Designing a minibinder against limonene-1,2-epoxide hydrolase

This site on limonene-1,2-epoxide hydrolase from Chloroflexota poses a problem of fit. It is lined with methionine, aromatic and branched side chains, with few polar groups, so a binder must cover an uneven, oily surface while satisfying the hydrogen-bonding groups it buries. All structures and binding outcomes here come from prediction, not experiment.

Target sequence: MSDAEAVVNAFMAEFDAEHPDPDKLAAYFTDDAIYNNMPVDMPAAEGIEAISAALQGISQMTSRGWEVIHSASVGDIVLNERVDRFEIGGASVDVEVCGVFELRDGKIHRWRDYFDMASFQKQMPGG

Starting binder: MSAYEEVKENALEKAKRDLRELKKDGSPEAKRKIPLVYGGYEFLFEMFFGGFDDDELEEIEEILN

Folding the sequences together gives this model.
Amino acid sequence: MSDAEAVVNAFMAEFDAEHPDPDKLAAYFTDDAIYNNMPVDMPAAEGIEAISAALQGISQMTSRGWEVIHSASVGDIVLNERVDRFEIGGASVDVEVCGVFELRDGKIHRWRDYFDMASFQKQMPGG
Amino acid sequence: MSAYEEVKENALEKAKRDLRELKKDGSPEAKRKIPLVYGGYEFLFEMFFGGFDDDELEEIEEILN
């Protein structure tokens, strides 16, 4: 396992806590990092202030553990296949994700998540 | 009420409860947290519920006034 994979796996393991500390999560990122949820029609979070806000929102949901299924790396690029497990509004929601991470100087510089919105919607019918 | 609408309503009620508690606290730390906690729920709603609608924003604004 590469040093880049080790950093990403440590970041994923923070979600073993139900409400990980958003300041601790933010410390994994470079100041100019970019976080994007590719299927969602919203702007990417650019820079540490926007990323901290996104991480605050993520930490406000109850994590039921994020499970890394497969992980691979080429240089400073890490890819993982995982399941992000949450509780939102009293419902259990599992989001199947393929994530792409670019590291710089041992920190996450870019984070792009690809996932199927239809799979999420089936877990909350009527949306 | 659909399951989606029920989950969304429960999430909104939690957001309002958390913001009311910070407002009631009134400490410098609580005042600093209000925009962070609001921003976090805004992100959550954008991700899962299409964002806050006008009625929901009005309810939140009444709490934060």
């Amino acid at each position: 396992m590469s040093d880049a994979e080790a950093v990403v796996n440590a970041f994923m393991a923070e979600f073993d806590a139900e409400h990980p500390d958003p300041d601790k999560l933010a410390a994994y990122f470079t100041d100019d990092a970019i976080y994007n949820n590719m299927p969602v029609d919203m702007p990417a979070a650019e820079g540490i202030e926007a990323i901290s806000a996104a991480l605050q929102g993520i930490s406000q949901m109850t994590s039921r553990g994020w499970e890394v299924i497969h992980s691979a790396s080429v240089g400073d690029i890490v890819l993982n296949e995982r399941v992000d497990r949450f509780e939102i509004g009293g419902a259990s929601v599992d989001v199947e994700v393929c994530g792409v991470f670019e590291l710089r100087d041992g920190k996450i510089h870019r984070w792009r998540d690809y996932f199927d919105m239809a799979s999420f919607q089936k877990q909350m019918p009527g949306g | 009420m659909s399951a989606y609408e029920e989950v969304k309503e429960n999430a909104l009620e939690k957001a309002k409860r958390d913001l009311r508690e910070l407002k009631k606290d009134g400490s410098p730390e609580a005042k600093r947290k209000i925009p962070l906690v609001y921003g976090g729920y805004e992100f959550l709603f954008e991700m899962f519920f299409g964002g806050f609608d006008d009625d929901e924003l009005e309810e939140i604004e009444e709490i934060l006034n």

The 65-residue binder meets the target with two helices. Helix 1 lies along target Ile88, Gly89 and Met124 to Gly127, while helix 2 presents binder Phe43, Leu44, Met47, Phe48 and Phe49. Mutations always refer to the binder, and each variant is made from and compared with the best design so far.

1. With p.Val7Met + p.Val37Ser, the binder may well bind less avidly, according to the model. In helix 1, Met7 keeps valine's contacts with target Ile88, Ala91 and Met124 but loses Gly89, perhaps because the longer chain fits less neatly. Helix 2 residue 37 still hydrogen-bonds to target Gln60. Neither mutation is kept.

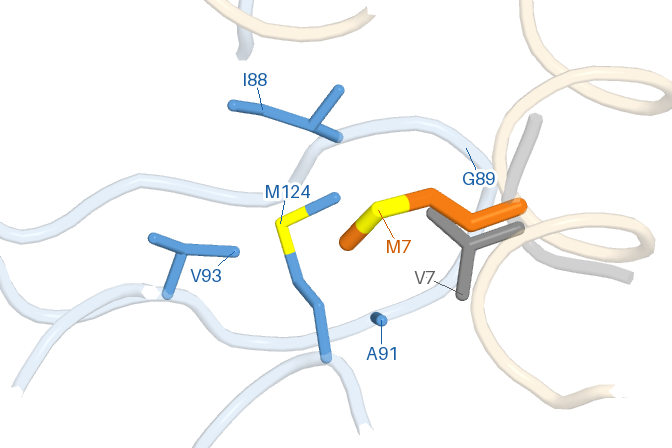
Binder p.Val7Met near target Ile88, Gly89 and Met124, with the old side chain gray, the new one orange and target residues blue. In every panel, a dashed line is a polar contact in that particular model; only those that persist from model to model count as bonds in the text.

2. The prediction for p.Val37Tyr + p.Leu44Tyr is a large setback, with no reliable bound structure. Binder Val37 bonds to target Gln60 through its backbone, and Leu44 rests on target Met61. Two bulky phenols may crowd this face of helix 2. Both are dropped.

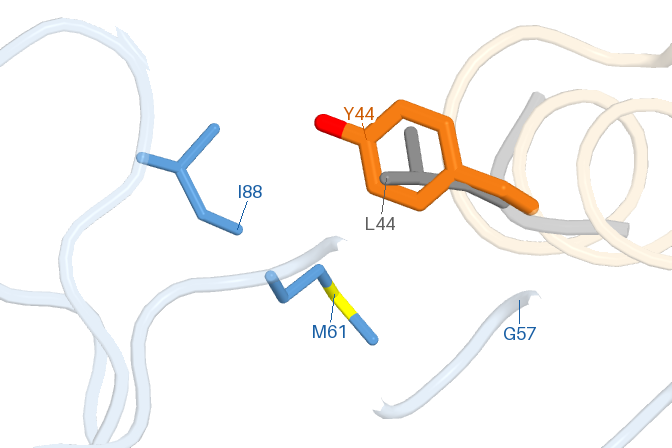
Binder p.Leu44Tyr beside target Gly57, Met61 and Ile88.

3. Binding under p.Leu36Lys + p.Phe49His is predicted to be severely impaired, and the model cannot place the binder confidently. Leu36 only grazes the target, but Phe49 covers target Ile88 and Met124, where a polar imidazole is probably a poor substitute. The starting design stays.

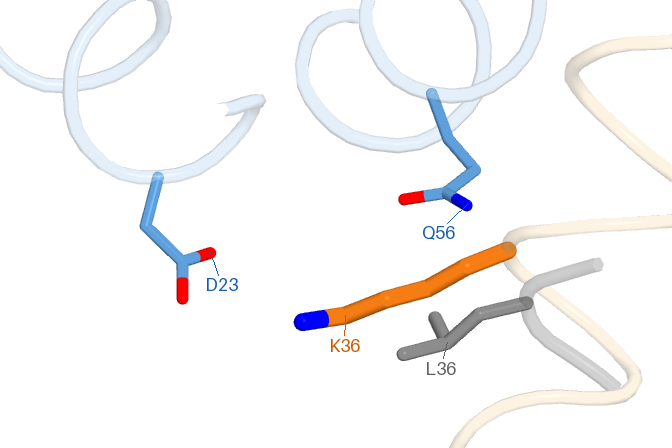
Binder p.Leu36Lys near target Asp23 and Gln56.

4. With p.Ser2Thr + p.Met47Leu, the binder is expected to bind more avidly. Thr2, in the N-terminal loop, settles against target Gly126, which serine only brushed. Leu47 keeps target Asn37 and Met42 but gives up Val40. Threonine's extra methyl or leucine's lower flexibility could be helping. Both are carried forward.

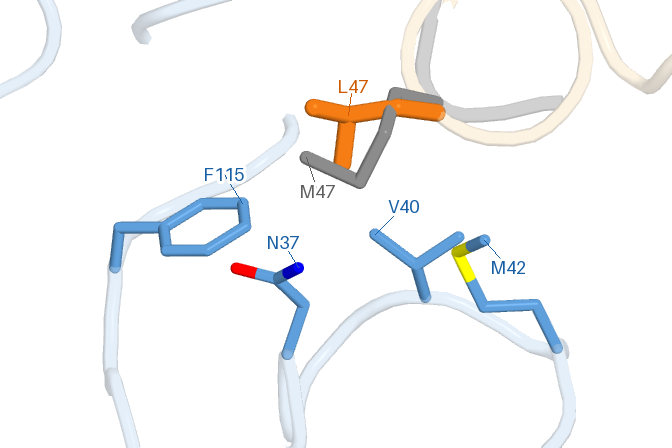
Binder p.Met47Leu among target Asn37, Val40, Met42 and Phe115.

5. The computed verdict on p.Val7Ala + p.Lys8Arg + p.Phe43Gln is a setback. Ala7 retains only target Gly89, and residue 8 makes no lasting contact in either form. Gln43 gains a hydrogen bond to the backbone of target Ala54 but loses the ring's contacts with target Tyr35 and Ile58, plausibly a poor exchange. None is kept.

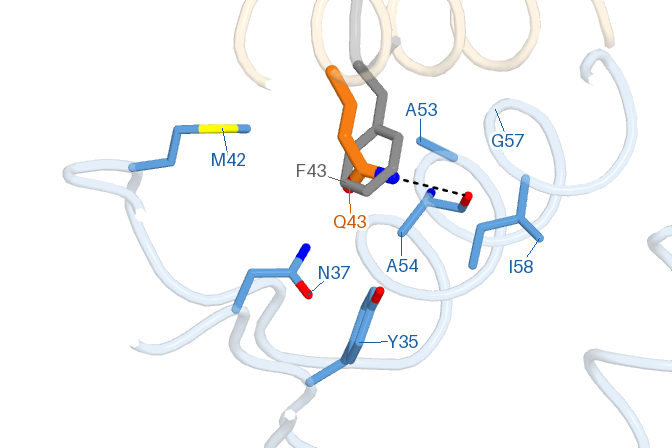
Binder p.Phe43Gln among target Tyr35, Met42, Ala54 and Ile58.

6. Predicted binding under p.Ala11Met + p.Leu36Ile is improved. Met11 reaches from helix 1 onto target Ile88 and Gly89, which alanine scarcely met, and Ile36 rests against target Gln56. Binder Lys14 and Tyr41 also gain hydrogen bonds to target Gln60. Fuller coverage may explain the gain, and both mutations stay.

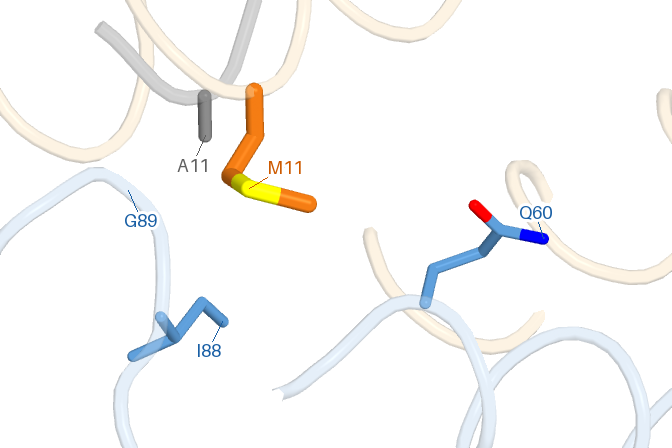
Binder p.Ala11Met beside target Gln60, Ile88 and Gly89.

7. With p.Lys14Asp + p.Phe48Tyr, the modelled binder binds far less avidly. Asp14 loses lysine's hydrogen bond to target Gln60. Tyr48 still meets target Met61, Ile88 and Phe120 but loses Phe86, and burying its hydroxyl among such oily neighbors may be costly. Both are discarded.

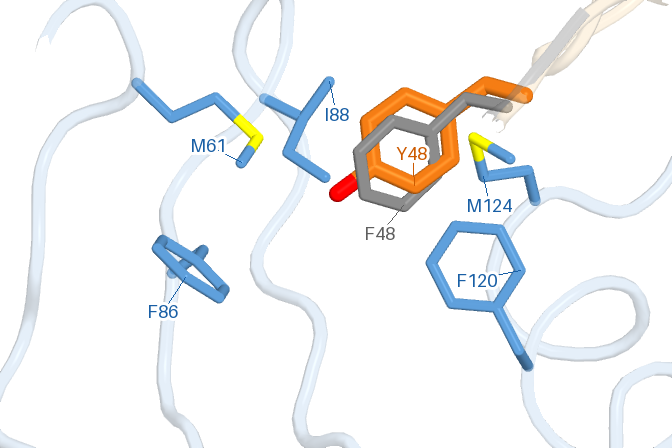
Binder p.Phe48Tyr among target Met61, Phe86, Ile88 and Phe120.

8. The prediction for p.Val7Ala + p.Ile36Leu is an improvement. The restored Leu36 spans target Ser52, Ala53 and Gln56, where isoleucine met only Gln56. Ala7 gives up target Ile88 and Met124, but binder Met11 covers the first and Phe49 regains the second. Both hydrogen bonds to target Gln60 disappear, so they seem dispensable here. This becomes the best design so far.

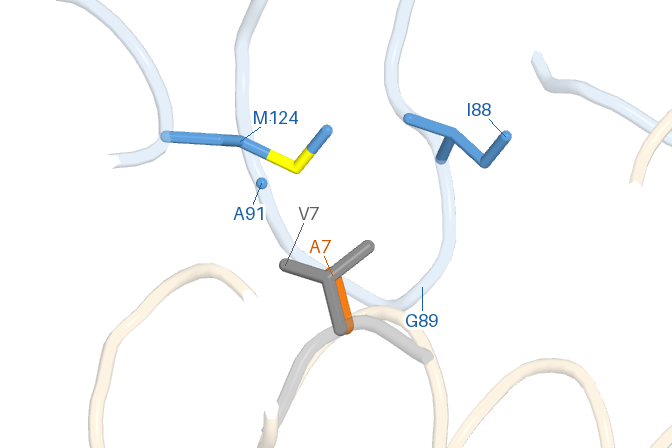
Binder p.Val7Ala near target Ile88, Gly89 and Met124.

9. Binding under p.Tyr4Phe + p.Leu36Phe + p.Gly40Asp is computed to be badly impaired, with no dependable pose. Tyr4 lies along the target's C-terminus, Leu36 against target Ser52, Ala53 and Gln56, and Gly40 just off that same helix. A charged side chain may not fit in glycine's place, though any of the three could be responsible. None is retained.

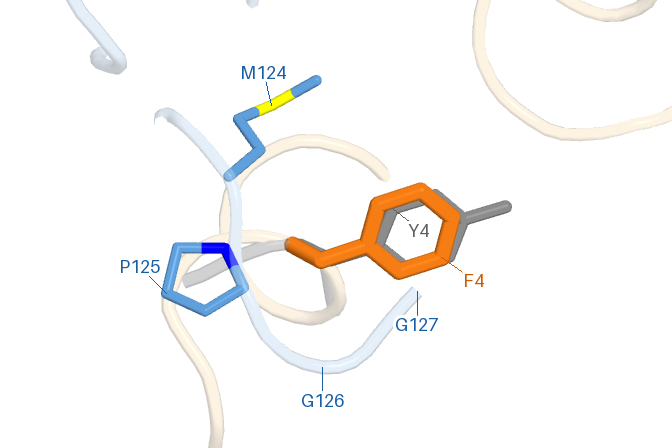
Binder p.Tyr4Phe, overlaid on the earlier pose, beside target Met124 to Gly127.

10. With p.Ala7Val + p.Met11Leu, the binder is predicted to bind much as before. Val7 recovers target Ile88 and Met124, while Leu11 loses target Gly89 and binder Phe49 loses target Ile88. Gains and losses appear to cancel, so Ala7 and Met11 remain.

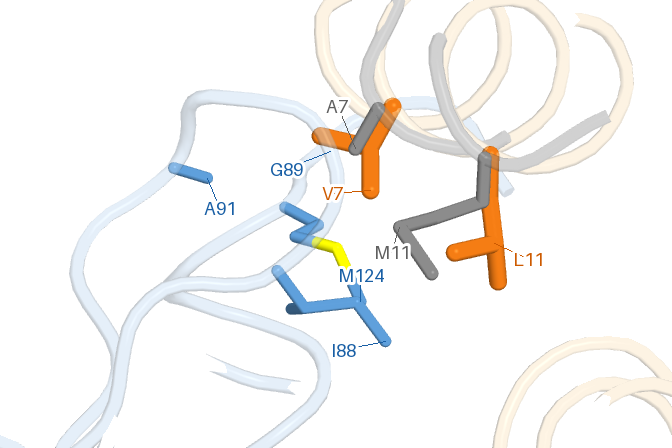
Binder p.Ala7Val + p.Met11Leu beside target Ile88, Gly89 and Met124.

11. The modelled result for p.Ala7Gln + p.Lys14Ile + p.Val37Ala is a major setback, leaving the binder's placement uncertain. Lys14 and Val37 only skim the target beforehand. Ala7 sits against target Gly89, where a long polar side chain may be hard to accommodate. All three are dropped.

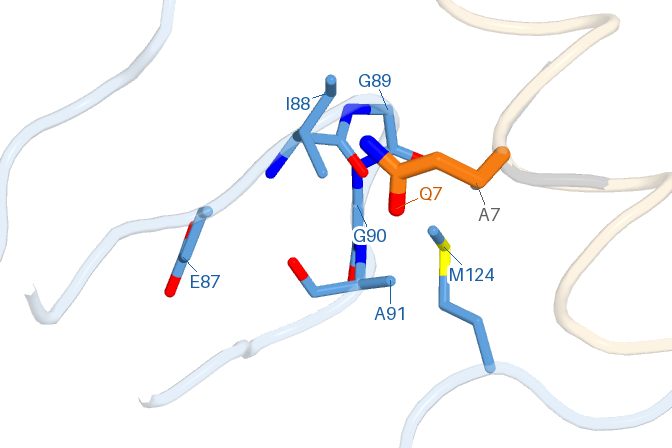
Binder p.Ala7Gln, overlaid on the earlier pose, near target Ile88, Gly89 and Met124.

12. Predicted binding under p.Lys14Glu + p.Phe43Gln is greatly impaired. Glu14 loses lysine's faint contact with target Gln60. Gln43 keeps only target Ala54, abandoning Tyr35, Met42 and Ile58, and binder Tyr4 loses its backbone hydrogen bond to target Pro125. As in variant 5, an amide seems unable to replace the ring. Neither is kept.

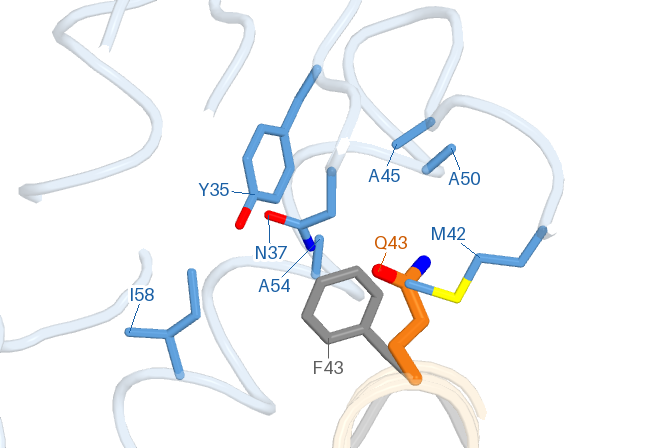
Binder p.Phe43Gln among target Tyr35, Met42, Ala54 and Ile58.

13. With p.Phe48Leu + p.Phe49Ile, the binder is expected to bind far less avidly, and no convincing complex forms. The two rings cover target Met61, Phe86, Ile88, Phe120 and Met124. Their replacements are also hydrophobic, which suggests that size and shape matter too. Both are discarded.

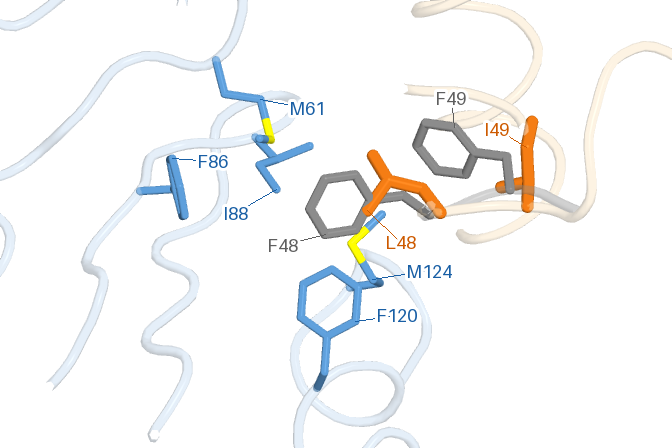
Binder p.Phe48Leu + p.Phe49Ile among target Phe86, Ile88, Phe120 and Met124.

14. The computed verdict on p.Glu29Leu + p.Tyr38Phe + p.Phe48Trp is an improvement. Helix 2 residues 29 and 38 make no stable target contact before or after. Trp48 leaves target Met61 but adds Val95, Phe115 and Met117 to Phe86, Ile88 and Phe120, so the larger indole probably fills the pocket better. Binder Lys14 and Tyr41 again bond to target Gln60. All three are carried forward.

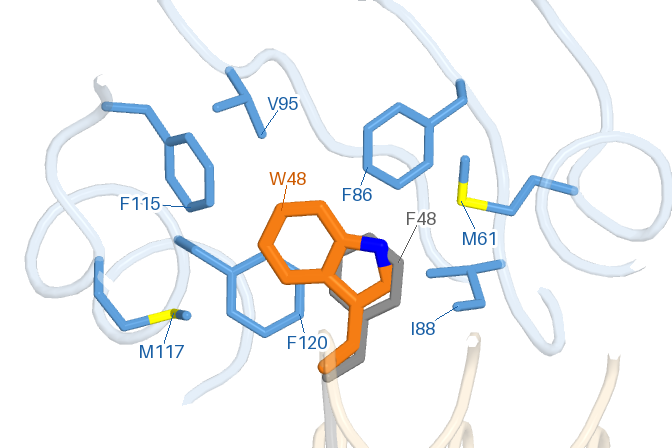
Binder p.Phe48Trp among target Phe86, Val95, Phe115, Met117 and Phe120.

15. Binding under p.Glu46Ser + p.Phe49Ile is predicted to be severely impaired, with no trustworthy pose. Glu46 lies against target Met42, and Phe49 against target Ile88 and Met124. Both replacements are smaller and may leave these surfaces uncovered. Neither stays.

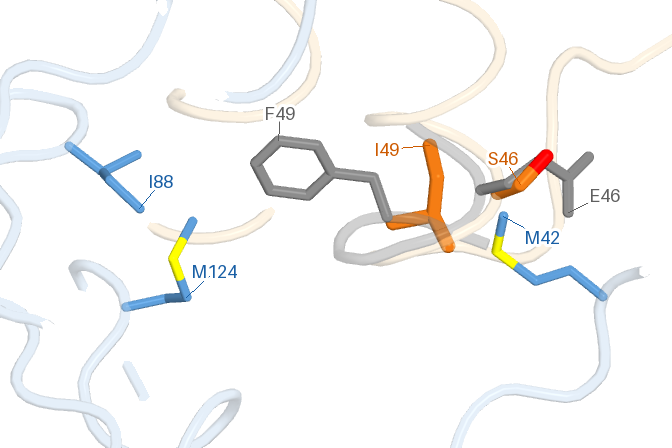
Binder p.Glu46Ser + p.Phe49Ile near target Met42, Ile88 and Met124.

16. With p.Leu36Val + p.Tyr41Gln + p.Glu46Asp, the model expects far less avid binding and finds no settled arrangement. The original residues reach target Ser52, Ala53 and Gln56, target Gln60, and target Met42, respectively. Shortening all three may loosen helix 2, and valine and aspartate also favor helices less. All are dropped.

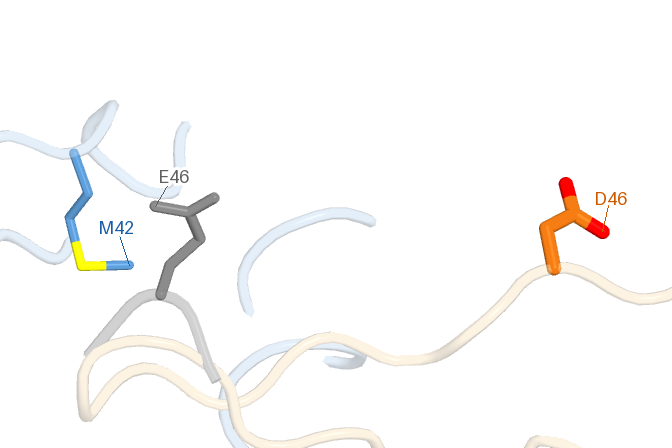
Binder p.Glu46Asp, overlaid on the earlier pose, beside target Met42.

17. The prediction for p.Ala7Gln + p.Val37His is a large setback, without a confident placement. Val37 only grazes target Gln56, so its contacts explain little. Gln7 again replaces the alanine facing target Gly89, and its recurrence from variant 11 makes it the likelier cause. Neither is kept.

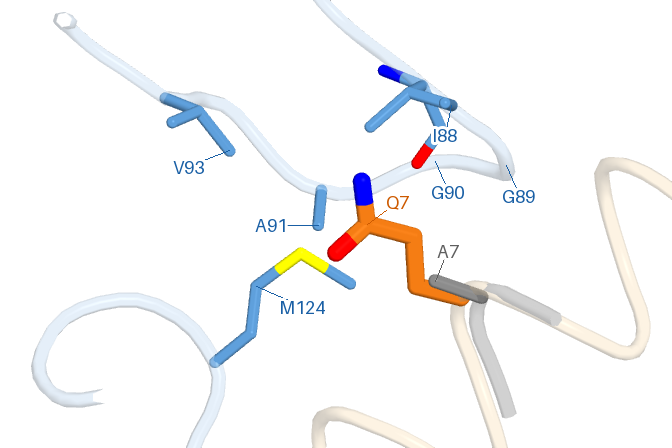
Binder p.Ala7Gln, overlaid on the earlier pose, near target Ile88, Gly89 and Ala91.

18. Computed binding under p.Thr2Ser + p.Ala7Val + p.Trp48Phe is greatly impaired. Ser2 still touches target Gly126, and Val7 adds target Ile88 and Met124. Phe48 regains target Met61 but loses Val95, Phe115 and Met117, and both hydrogen bonds to target Gln60 vanish. Loss of the indole is the likeliest cause, though it is not tested alone. These reversions are discarded.

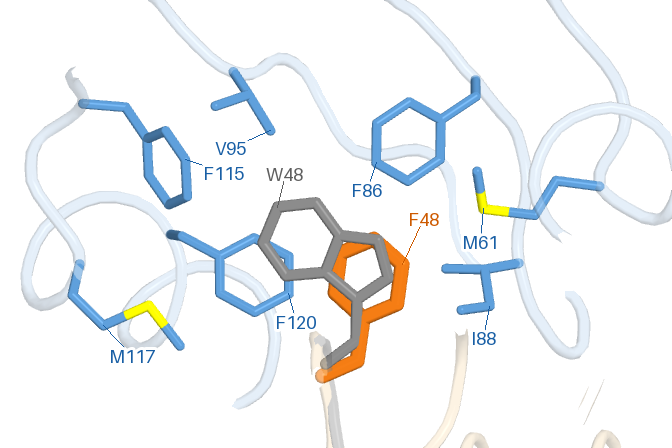
Binder p.Trp48Phe among target Met61, Val95, Phe115 and Met117.

The best design overall is variant 14, predicted to bind far better than the start and with a confidently modelled interface. It carries p.Ser2Thr + p.Val7Ala + p.Ala11Met + p.Glu29Leu + p.Tyr38Phe + p.Met47Leu + p.Phe48Trp.

Final binder: MTAYEEAKENMLEKAKRDLRELKKDGSPLAKRKIPLVFGGYEFLFELWFGGFDDDELEEIEEILN

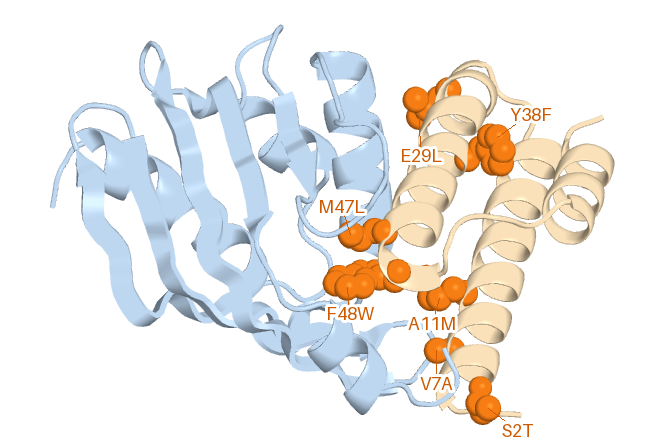
The final complex, with the target pale blue, the binder pale orange and side chains that differ from the start as orange spheres.

Because every variant combines mutations, preferences at single positions are inferences. The predictions favor an aromatic core on binder helix 2: Trp48 in the pocket around target Phe86, Val95, Phe115, Met117 and Phe120, Phe43 against target Tyr35, Met42 and Ile58, and Phe49 over target Ile88 and Met124. Leucines at binder positions 36, 44 and 47 extend this surface, and Glu46 covers target Met42.

On helix 1, the predictions favor a small nonpolar residue at 7 with a longer one at 11, such as alanine with methionine. Binder Tyr4 and Asn10 hydrogen-bond to the backbone of target Pro125 and Gly89, while Lys14 and Tyr41 can bond to target Gln60. They disfavor designs with smaller or more polar replacements for the core rings, long side chains at 7, acids at 14, or extra bulk at 37, 40 and 44.